The target is an SMI1/KNR4 family protein from Gammaproteobacteria, or possibly one domain of it.

Target sequence: MTITWNHYLWDEDHHVDPASIRYLEDELDIIFPQDYLDAVVSNDGKTPSPSVLSINGRTTGIDVLFLIEGGEPEESSTIRSNLEYIEDDVPEKIIPIMGTGGASVIAFDYRLSNRNPKVVFVNADKEGEDAITEISANFTDFLSLLKSAQHSYI

Starting design, a 69-residue minibinder: MRSREAREEKRRAIEVFRALRRMLNDIFQELPQKGELNDDTRKLAKKIMEILEAIFRELMEEVKRKRRQ

The predicted pose of the binder on its target:
């Protein structure tokens, strides 16, 4: 599956400084998987196309790939900000990486290891373990699940 | 009770902000298909987004103050 990454109209292309990635990994005590890094270095702040995730009979629009570095006007779309938004509602080591059309997020689940995380859905209407639903084993498999809003399936 | 209310207020603020952010982008993306996008339009969209971001941050700070009380 090939994902097209679209920036918001007001954004410009940029590359994430590798030092910023390492600093964030040290701060969070995690190691980001390479398939995520391959995407995020050039595409943080962008949205995927196709963008629709279906889990348990529900559909959710996937939105911005959270920024590694902050700054105006994008501070609220950073990993750090979104970690702050969920930290009181979920176990530690749930690291948000993408937004959705609502308050729910896509996250890496580092609870079992500081590397090779599964991708999970964090339901904003719930808390604790109940908020977390496994989606896929890795970021590449997660992206392969995204579909257009208009589907014909058998 | 107050924790549930604060969490629900946080959730609504995030939902509204993300919806408005997406709507702004979608509206302005449609304009290039009609041959109207230029540097002035991009600057306007950025300015509006800066205002939305500032409003959202203020709301989230207010939610944080309510949770501490």
């Amino acid at each position: 599956m090939t994902i097209t990454w679209n920036h918001y109209l007001w954004d410009e292309d940029h590359h994430v400084d590798p030092a910023s990635i390492r600093y964030l990994e040290d701060e969070l005590d995690i190691i980001f998987p390479q398939d995520y890094l391959d995407a995020v270095v050039s595409n943080d702040g962008k949205t995927p196309s196709p963008s629709v995730l279906s889990i348990n009979g529900r559909t959710t629009g996937i939105d911005v790939l959270f920024l590694i570095e902050g700054g105006e006007p994008e501070e609220s779309s950073t990993i750090r900000s979104n970690l702050e938004y969920i930290e009181d509602d979920v176990p530690e080591k749930i690291i948000p990486i993408m937004g959705t059309g609502g308050a729910s997020v896509i996250a890496f689940d580092y609870r079992l290891s500081n590397r090779n995380p599964k991708v999970v859905f964090v339901n904003a209407d719930k808390e604790g373990e109940d908020a977390i639903t496994e989606i896929s084993a890795n970021f590449t498999d997660f992206l392969s699940l995204l579909k257009s809003a208009q589907h014909s399936y058998i | 009770m107050r924790s549930r209310e604060a969490r629900e207020e946080k959730r609504r603020a995030i939902e509204v902000f993300r919806a408005l952010r997406r709507m702004l982008n979608d509206i302005f993306q449609e304009l290039p298909q009609k041959g109207e996008l230029n540097d002035d339009t991009r600057k306007l969209a950025k300015k509006i987004m800066e205002i939305l971001e500032a409003i959202f941050r203020e709301l989230m700070e207010e939610v944080k103050r309510k949770r501490r009380q």

The site on the target includes the loop carrying Tyr8, Leu9 and Trp10, an acidic loop from Glu72 to Ser77, the helix bearing Tyr85 and Asp89, and the turn around Ala103. The binder faces it with two helices. All structures and binding outcomes here are computed, not measured. Each variant is compared with the parent sequence, the best design up to that point.

The first variant combines Ala45Val and Arg57Gln. Binder Ala45 rests against target Leu9, and Arg57 forms a salt bridge with target Glu72. Given these substitutions, the variant is expected to equal the parent sequence in binding. Neither new side chain keeps a firm contact, which suggests that both original contacts are dispensable.

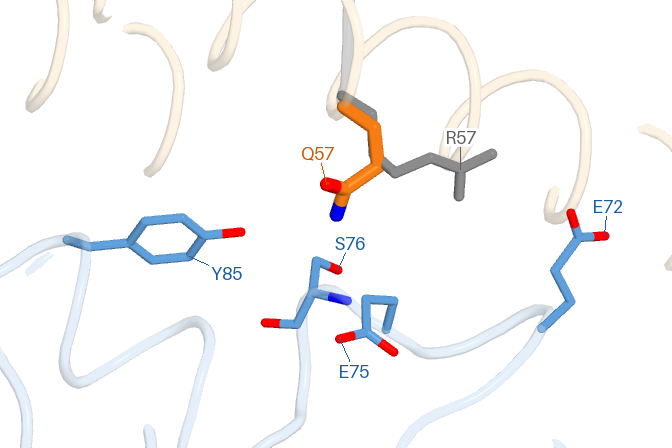
Arg57Gln near target Glu72, Glu75, Ser76 and Tyr85, with the old side chain gray, the new one orange and target residues blue. Throughout, dashed lines are the polar contacts of just the one model drawn; the description keeps to bonds found in a majority of the models.

Arg7Gln and Arg21Ser replace arginines on the first helix. Arg7 pairs with target Glu127, while Arg21 lies against target Tyr8 and Trp10 and hydrogen-bonds to the former. The prediction is no real change from the parent. Both replacements only graze the target, so neither arginine seems essential in this setting.

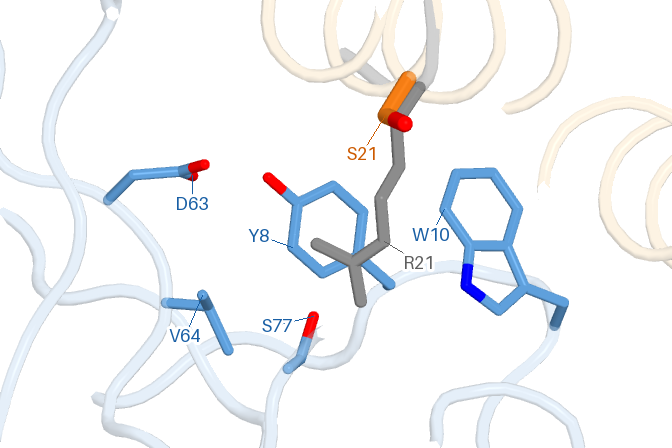
Arg21Ser near target Tyr8, Trp10 and Asp63.

Phe17Thr and Arg21Met alter the residue covering target Ser76 and the arginine beside target Tyr8 and Trp10. Together they presumably make the binder far inferior to the parent in modelled binding. Met21 shifts to target Leu9, and Thr17 has no lasting contact. Since position 21 has accepted serine, the missing aromatic ring is the likelier cause.

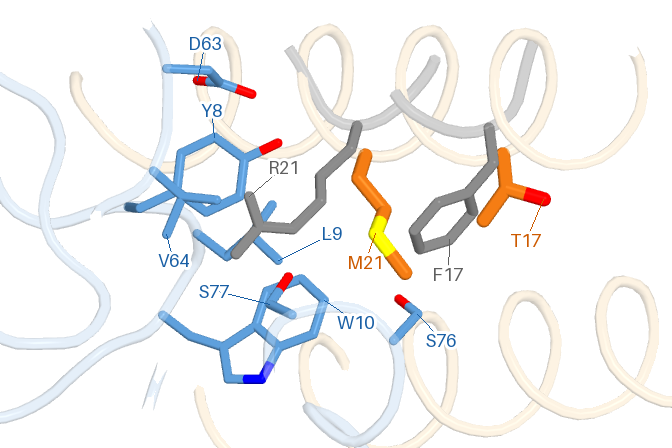
Phe17Thr and Arg21Met near target Leu9, Trp10 and Ser76.

Leu24Ser and Phe56Trp change the leucine against target Trp10 and the ring against target Ser76 and Tyr85. The binder bearing them is predicted to perform like the parent. Ser24 loses contact, while Trp56 leaves Tyr85 and hydrogen-bonds to target Ser81. Gain and loss may cancel.

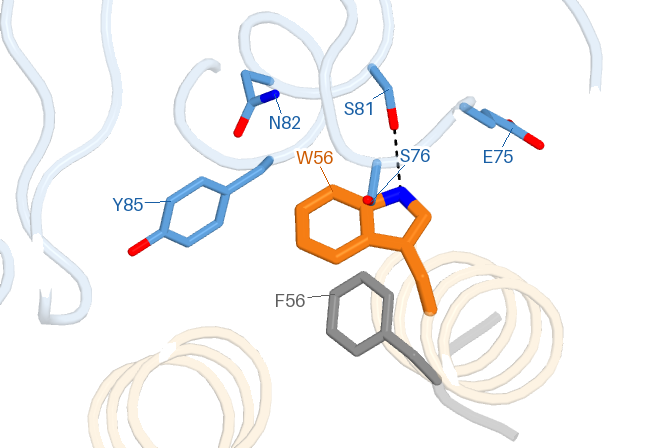
Phe56Trp near target Glu75, Ser76, Ser81 and Tyr85.

Arg21Met, beside target Tyr8 and Trp10, returns with Glu53Asp, which shortens an acid hydrogen-bonded to the side chain and backbone of target Ser76. The variant is expected to match the parent. Asp53 keeps those bonds, and Met21 lies against both rings. Tolerance of methionine here further implicates Phe17Thr in the earlier loss.

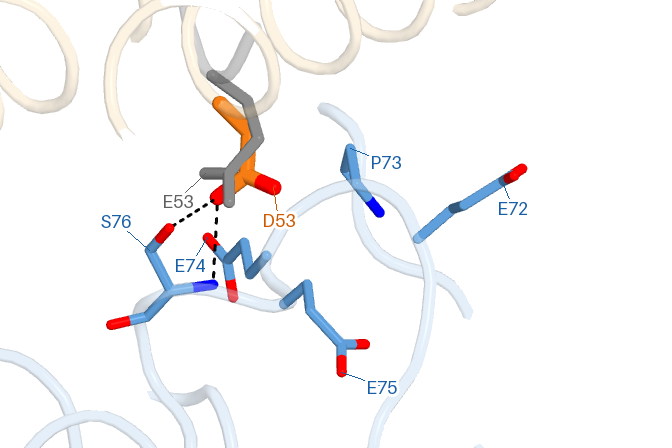
Glu53Asp beside target Pro73 and Ser76.

Lys10Arg and Lys46Asp replace one lysine that bonds to target Asp89 and the Tyr85 backbone, and another that lies along target Trp10. The computed result is a regression from the parent. Arg10 keeps the lysine's bonds, but Asp46 hardly reaches Trp10. A short acid probably suits that ring and the nearby acidic loop poorly, though either substitution could be responsible.

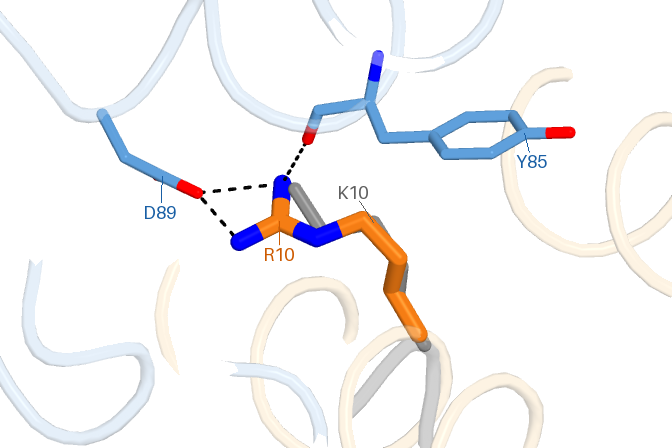
Lys10Arg beside target Tyr85 and Asp89.

Met49Trp and Glu53Gln change the methionine against target Trp10 and the acid bonded to target Ser76. Predicted binding is on par with the parent. Gln53 gives up the Ser76 bonds, while Trp49 keeps Trp10 and adds a hydrogen bond to target Glu74, which may compensate.

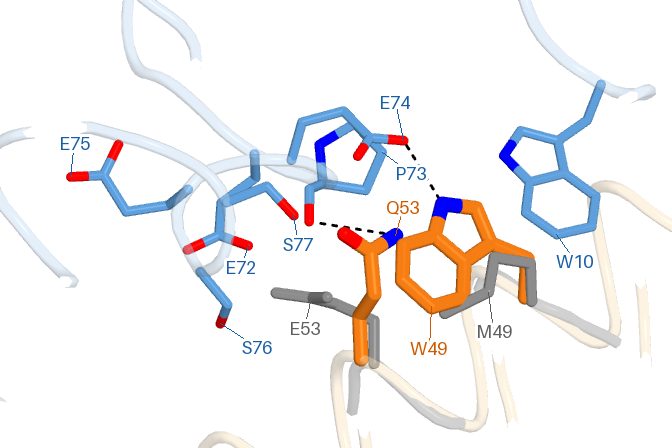
Met49Trp and Glu53Gln near target Trp10, Glu74 and Ser76.

Lys10Arg, at target Tyr85 and Asp89, is next paired with Phe28Gln, which removes a ring from target Leu9. This binder underperforms the parent in the predictions. Gln28 leaves Leu9, and several binder residues lose touch with target Trp10. Lost hydrophobic cover is a plausible reason, but Arg10 is again present.

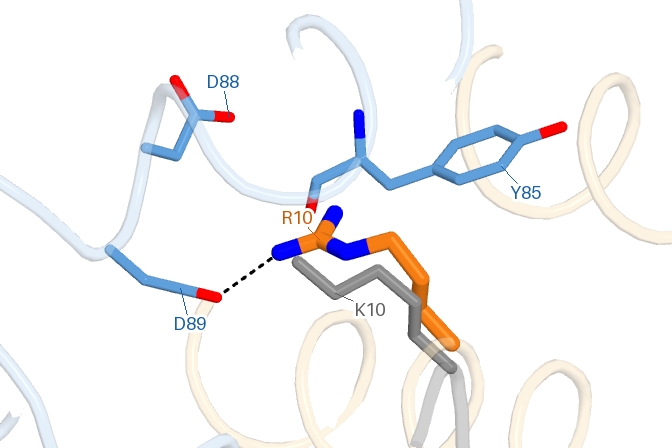
Lys10Arg near target Tyr85, Asp88 and Asp89.

Arg21Leu and Glu53His replace the partners of target Tyr8 and Ser76, respectively. The variant is expected to fall short of the parent. Leu21 only brushes the target's aromatic rings, and His53 bonds to the target Pro73 backbone instead of Ser76. Losing both sets of hydrogen bonds with little in return may explain this.

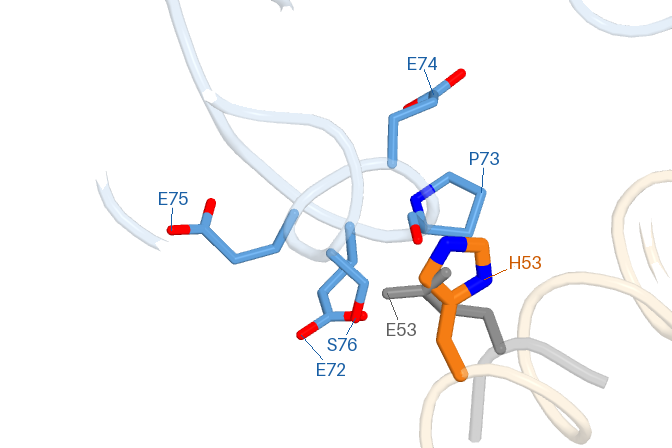
Glu53His near target Pro73 and Ser76.

Arg7Ile and Ile14Val alter the arginine paired with target Glu127 and the isoleucine between target Tyr85 and Ala103. Modelled binding is a step down from the parent. Ile7 loses the salt bridge, and Val14 keeps both neighbours. Glutamine at position 7 loses that bridge without evident cost, so the smaller valine may fill its space less well, although the contacts do not show it.

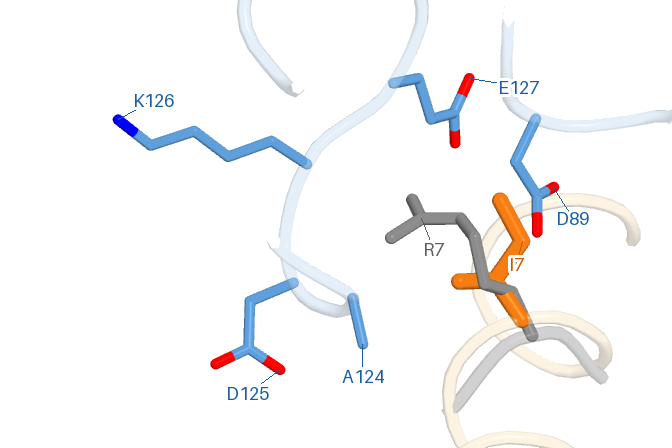
Arg7Ile near target Asp89 and Glu127.

Met49Leu and Phe56His change the residues against target Trp10 and against target Ser76 and Tyr85. They are predicted to make the binder superior to the parent. Leu49 spans Trp10 and target Pro73, while His56 hydrogen-bonds to Tyr85. A branched hydrophobe between two rings and a polar ring beside a tyrosine could each help. Both are carried forward in the new parent sequence.

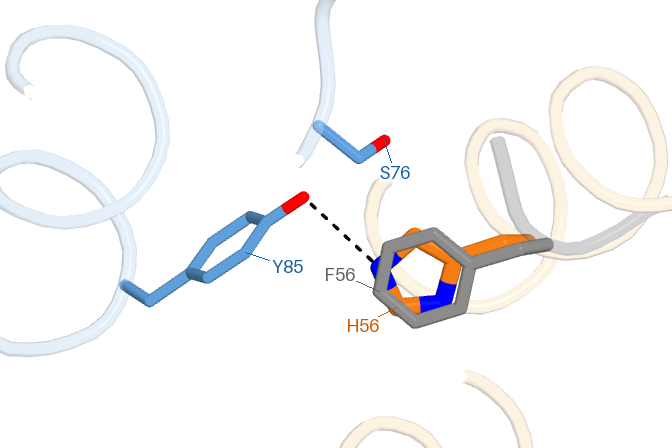
Phe56His beside target Ser76 and Tyr85.

Ala45Gly removes the methyl group touching target Leu9, and Glu53Asp shortens the acid bonded to target Ser76. The binder bearing them is predicted to outperform the parent. Asp53 keeps Ser76 and adds a bond to the target Glu75 backbone, despite the like charge of nearby Glu74. Gly45 makes little contact, but binder Arg21 now reaches target Val64 and the backbone of the target's own Gly45. Asp53 brought no gain alongside Met21, so the benefit may depend on its surroundings. Both substitutions join the parent sequence.

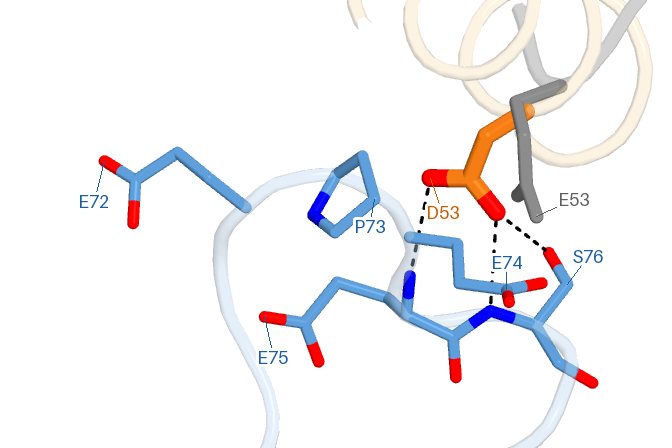
Glu53Asp beside target Glu74, Glu75 and Ser76.

Lys10Arg, at target Tyr85 and Asp89, comes with Phe17Asn, which replaces the ring over target Ser76. The variant is expected to fall far short of the parent. Asn17 hydrogen-bonds to Ser76, but binder Arg21 loses its hold on target Tyr8, Gly45 and Val64. As with threonine, a small polar residue seems a poor stand-in for phenylalanine.

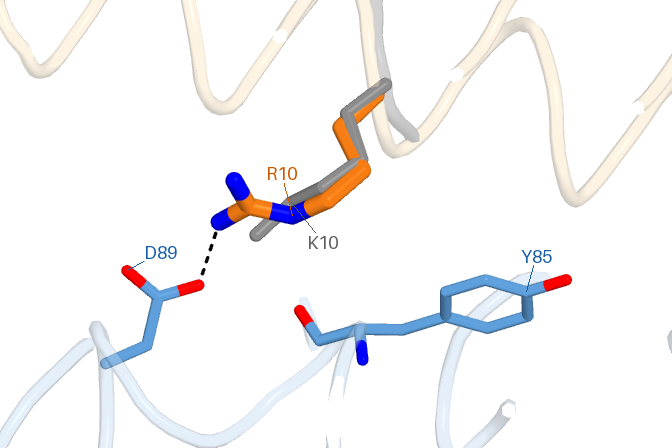
Lys10Arg next to target Tyr85 and Asp89.

The same Lys10Arg accompanies Asn25His, where the asparagine now only skims target His7 through Trp10. The prediction is a decline from the parent. His25 gains contact with target Tyr8 and Trp10 and bonds to the Leu9 backbone, while binder Arg21 and Gln29 lose backbone bonds. The larger ring may disturb its neighbours, or Arg10 may carry the cost.

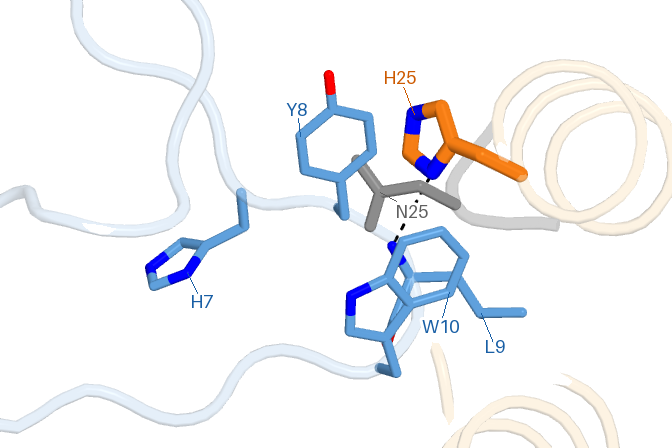
Asn25His beside target His7, Tyr8, Leu9 and Trp10.

Lys10Arg is then combined with Asp53Glu, lengthening both the partner of target Asp89 and the acid bonded to target Glu75 and Ser76. In computed binding, this binder is far inferior to the parent. Both residues keep their bonds, yet binder Arg21 again loses target Tyr8, Gly45 and Val64. The shorter acid may better support that arrangement, though its effect cannot be separated from that of Arg10.

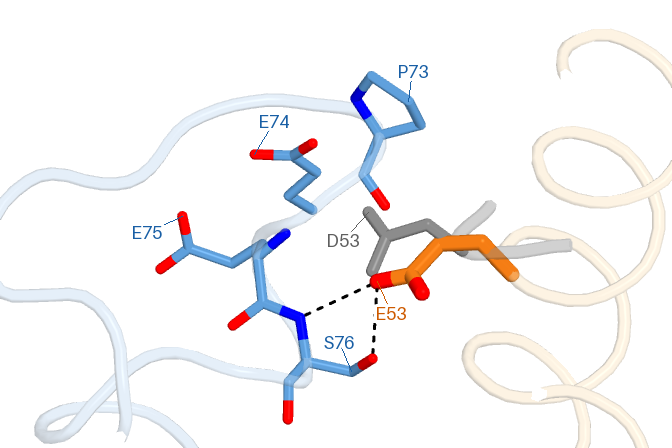
Asp53Glu beside target Pro73, Glu74, Glu75 and Ser76.

Arg18Lys replaces an arginine bonded to target Asn82 and the backbone from Gly102 to Ser104, and Glu50Lys reverses a charge beside target Pro73. The binder is predicted to underperform the parent. Lys50 gains a salt bridge to target Glu72, but Lys18 bonds only to the target backbone at Thr100 and Gly102. Lysine's amine probably cannot reproduce the network made by arginine's broad guanidinium group.

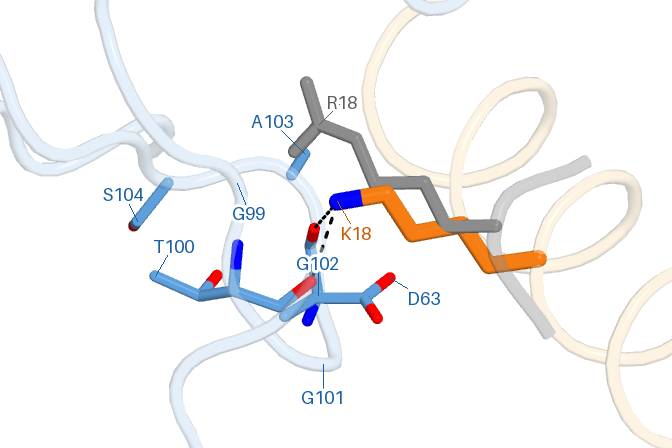
Arg18Lys near target Thr100, Gly102, Ala103 and Ser104.

Asn25Tyr and Asp53Ser change the residue skimming target His7 through Trp10 and the acid bonded to target Glu75 and Ser76. The variant is expected to bind far less well than the parent. Tyr25 meets target Tyr8 and Thr47, while Ser53 trades the aspartate's bonds for one to the target Pro73 backbone. A looser grip on the acidic loop and added bulk at position 25 could both contribute.

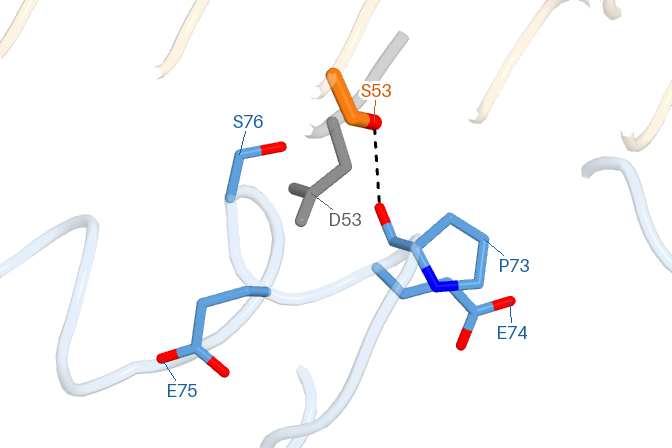
Asp53Ser near target Pro73, Glu75 and Ser76.

The best design carries Ala45Gly, Met49Leu, Glu53Asp and Phe56His. It is predicted to bind far better than the starting design, with a confidently modelled interface.

Final sequence: MRSREAREEKRRAIEVFRALRRMLNDIFQELPQKGELNDDTRKLGKKILEILDAIHRELMEEVKRKRRQ

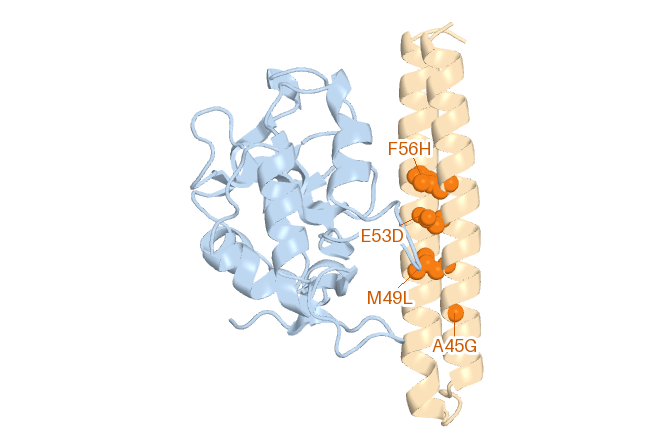
The final complex, with the target pale blue, the binder pale orange and the side chains that differ from the start as orange spheres.

Against this target, the predictions favor a hydrophobic middle held by well-placed hydrogen bonds. On the binder, that means phenylalanine at 17 over target Ser76, isoleucine at 14 between target Tyr85 and Ala103, leucine at 49 across target Trp10 and Pro73, and phenylalanine at 28 on target Leu9. The favored polar partners are Arg18 for the target's Gly102 turn, His56 for target Tyr85, and Asp53, together with Gly45, for the backbone of the target's acidic loop. Binder Lys10, Arg11, Lys64 and Arg67 meet acids around the rim. Binder Arg21 is replaceable in the starting design but more widely connected in the final one.

The predictions argue most against small polar residues at binder position 17 and against replacing Asp53 once it is established. They also disfavor lysine at 18, aspartate at 46 and rings at 25. Arginine at 10 keeps its contacts, yet every variant containing it fares worse. Because all substitutions come in pairs, these preferences for individual residues remain inferences.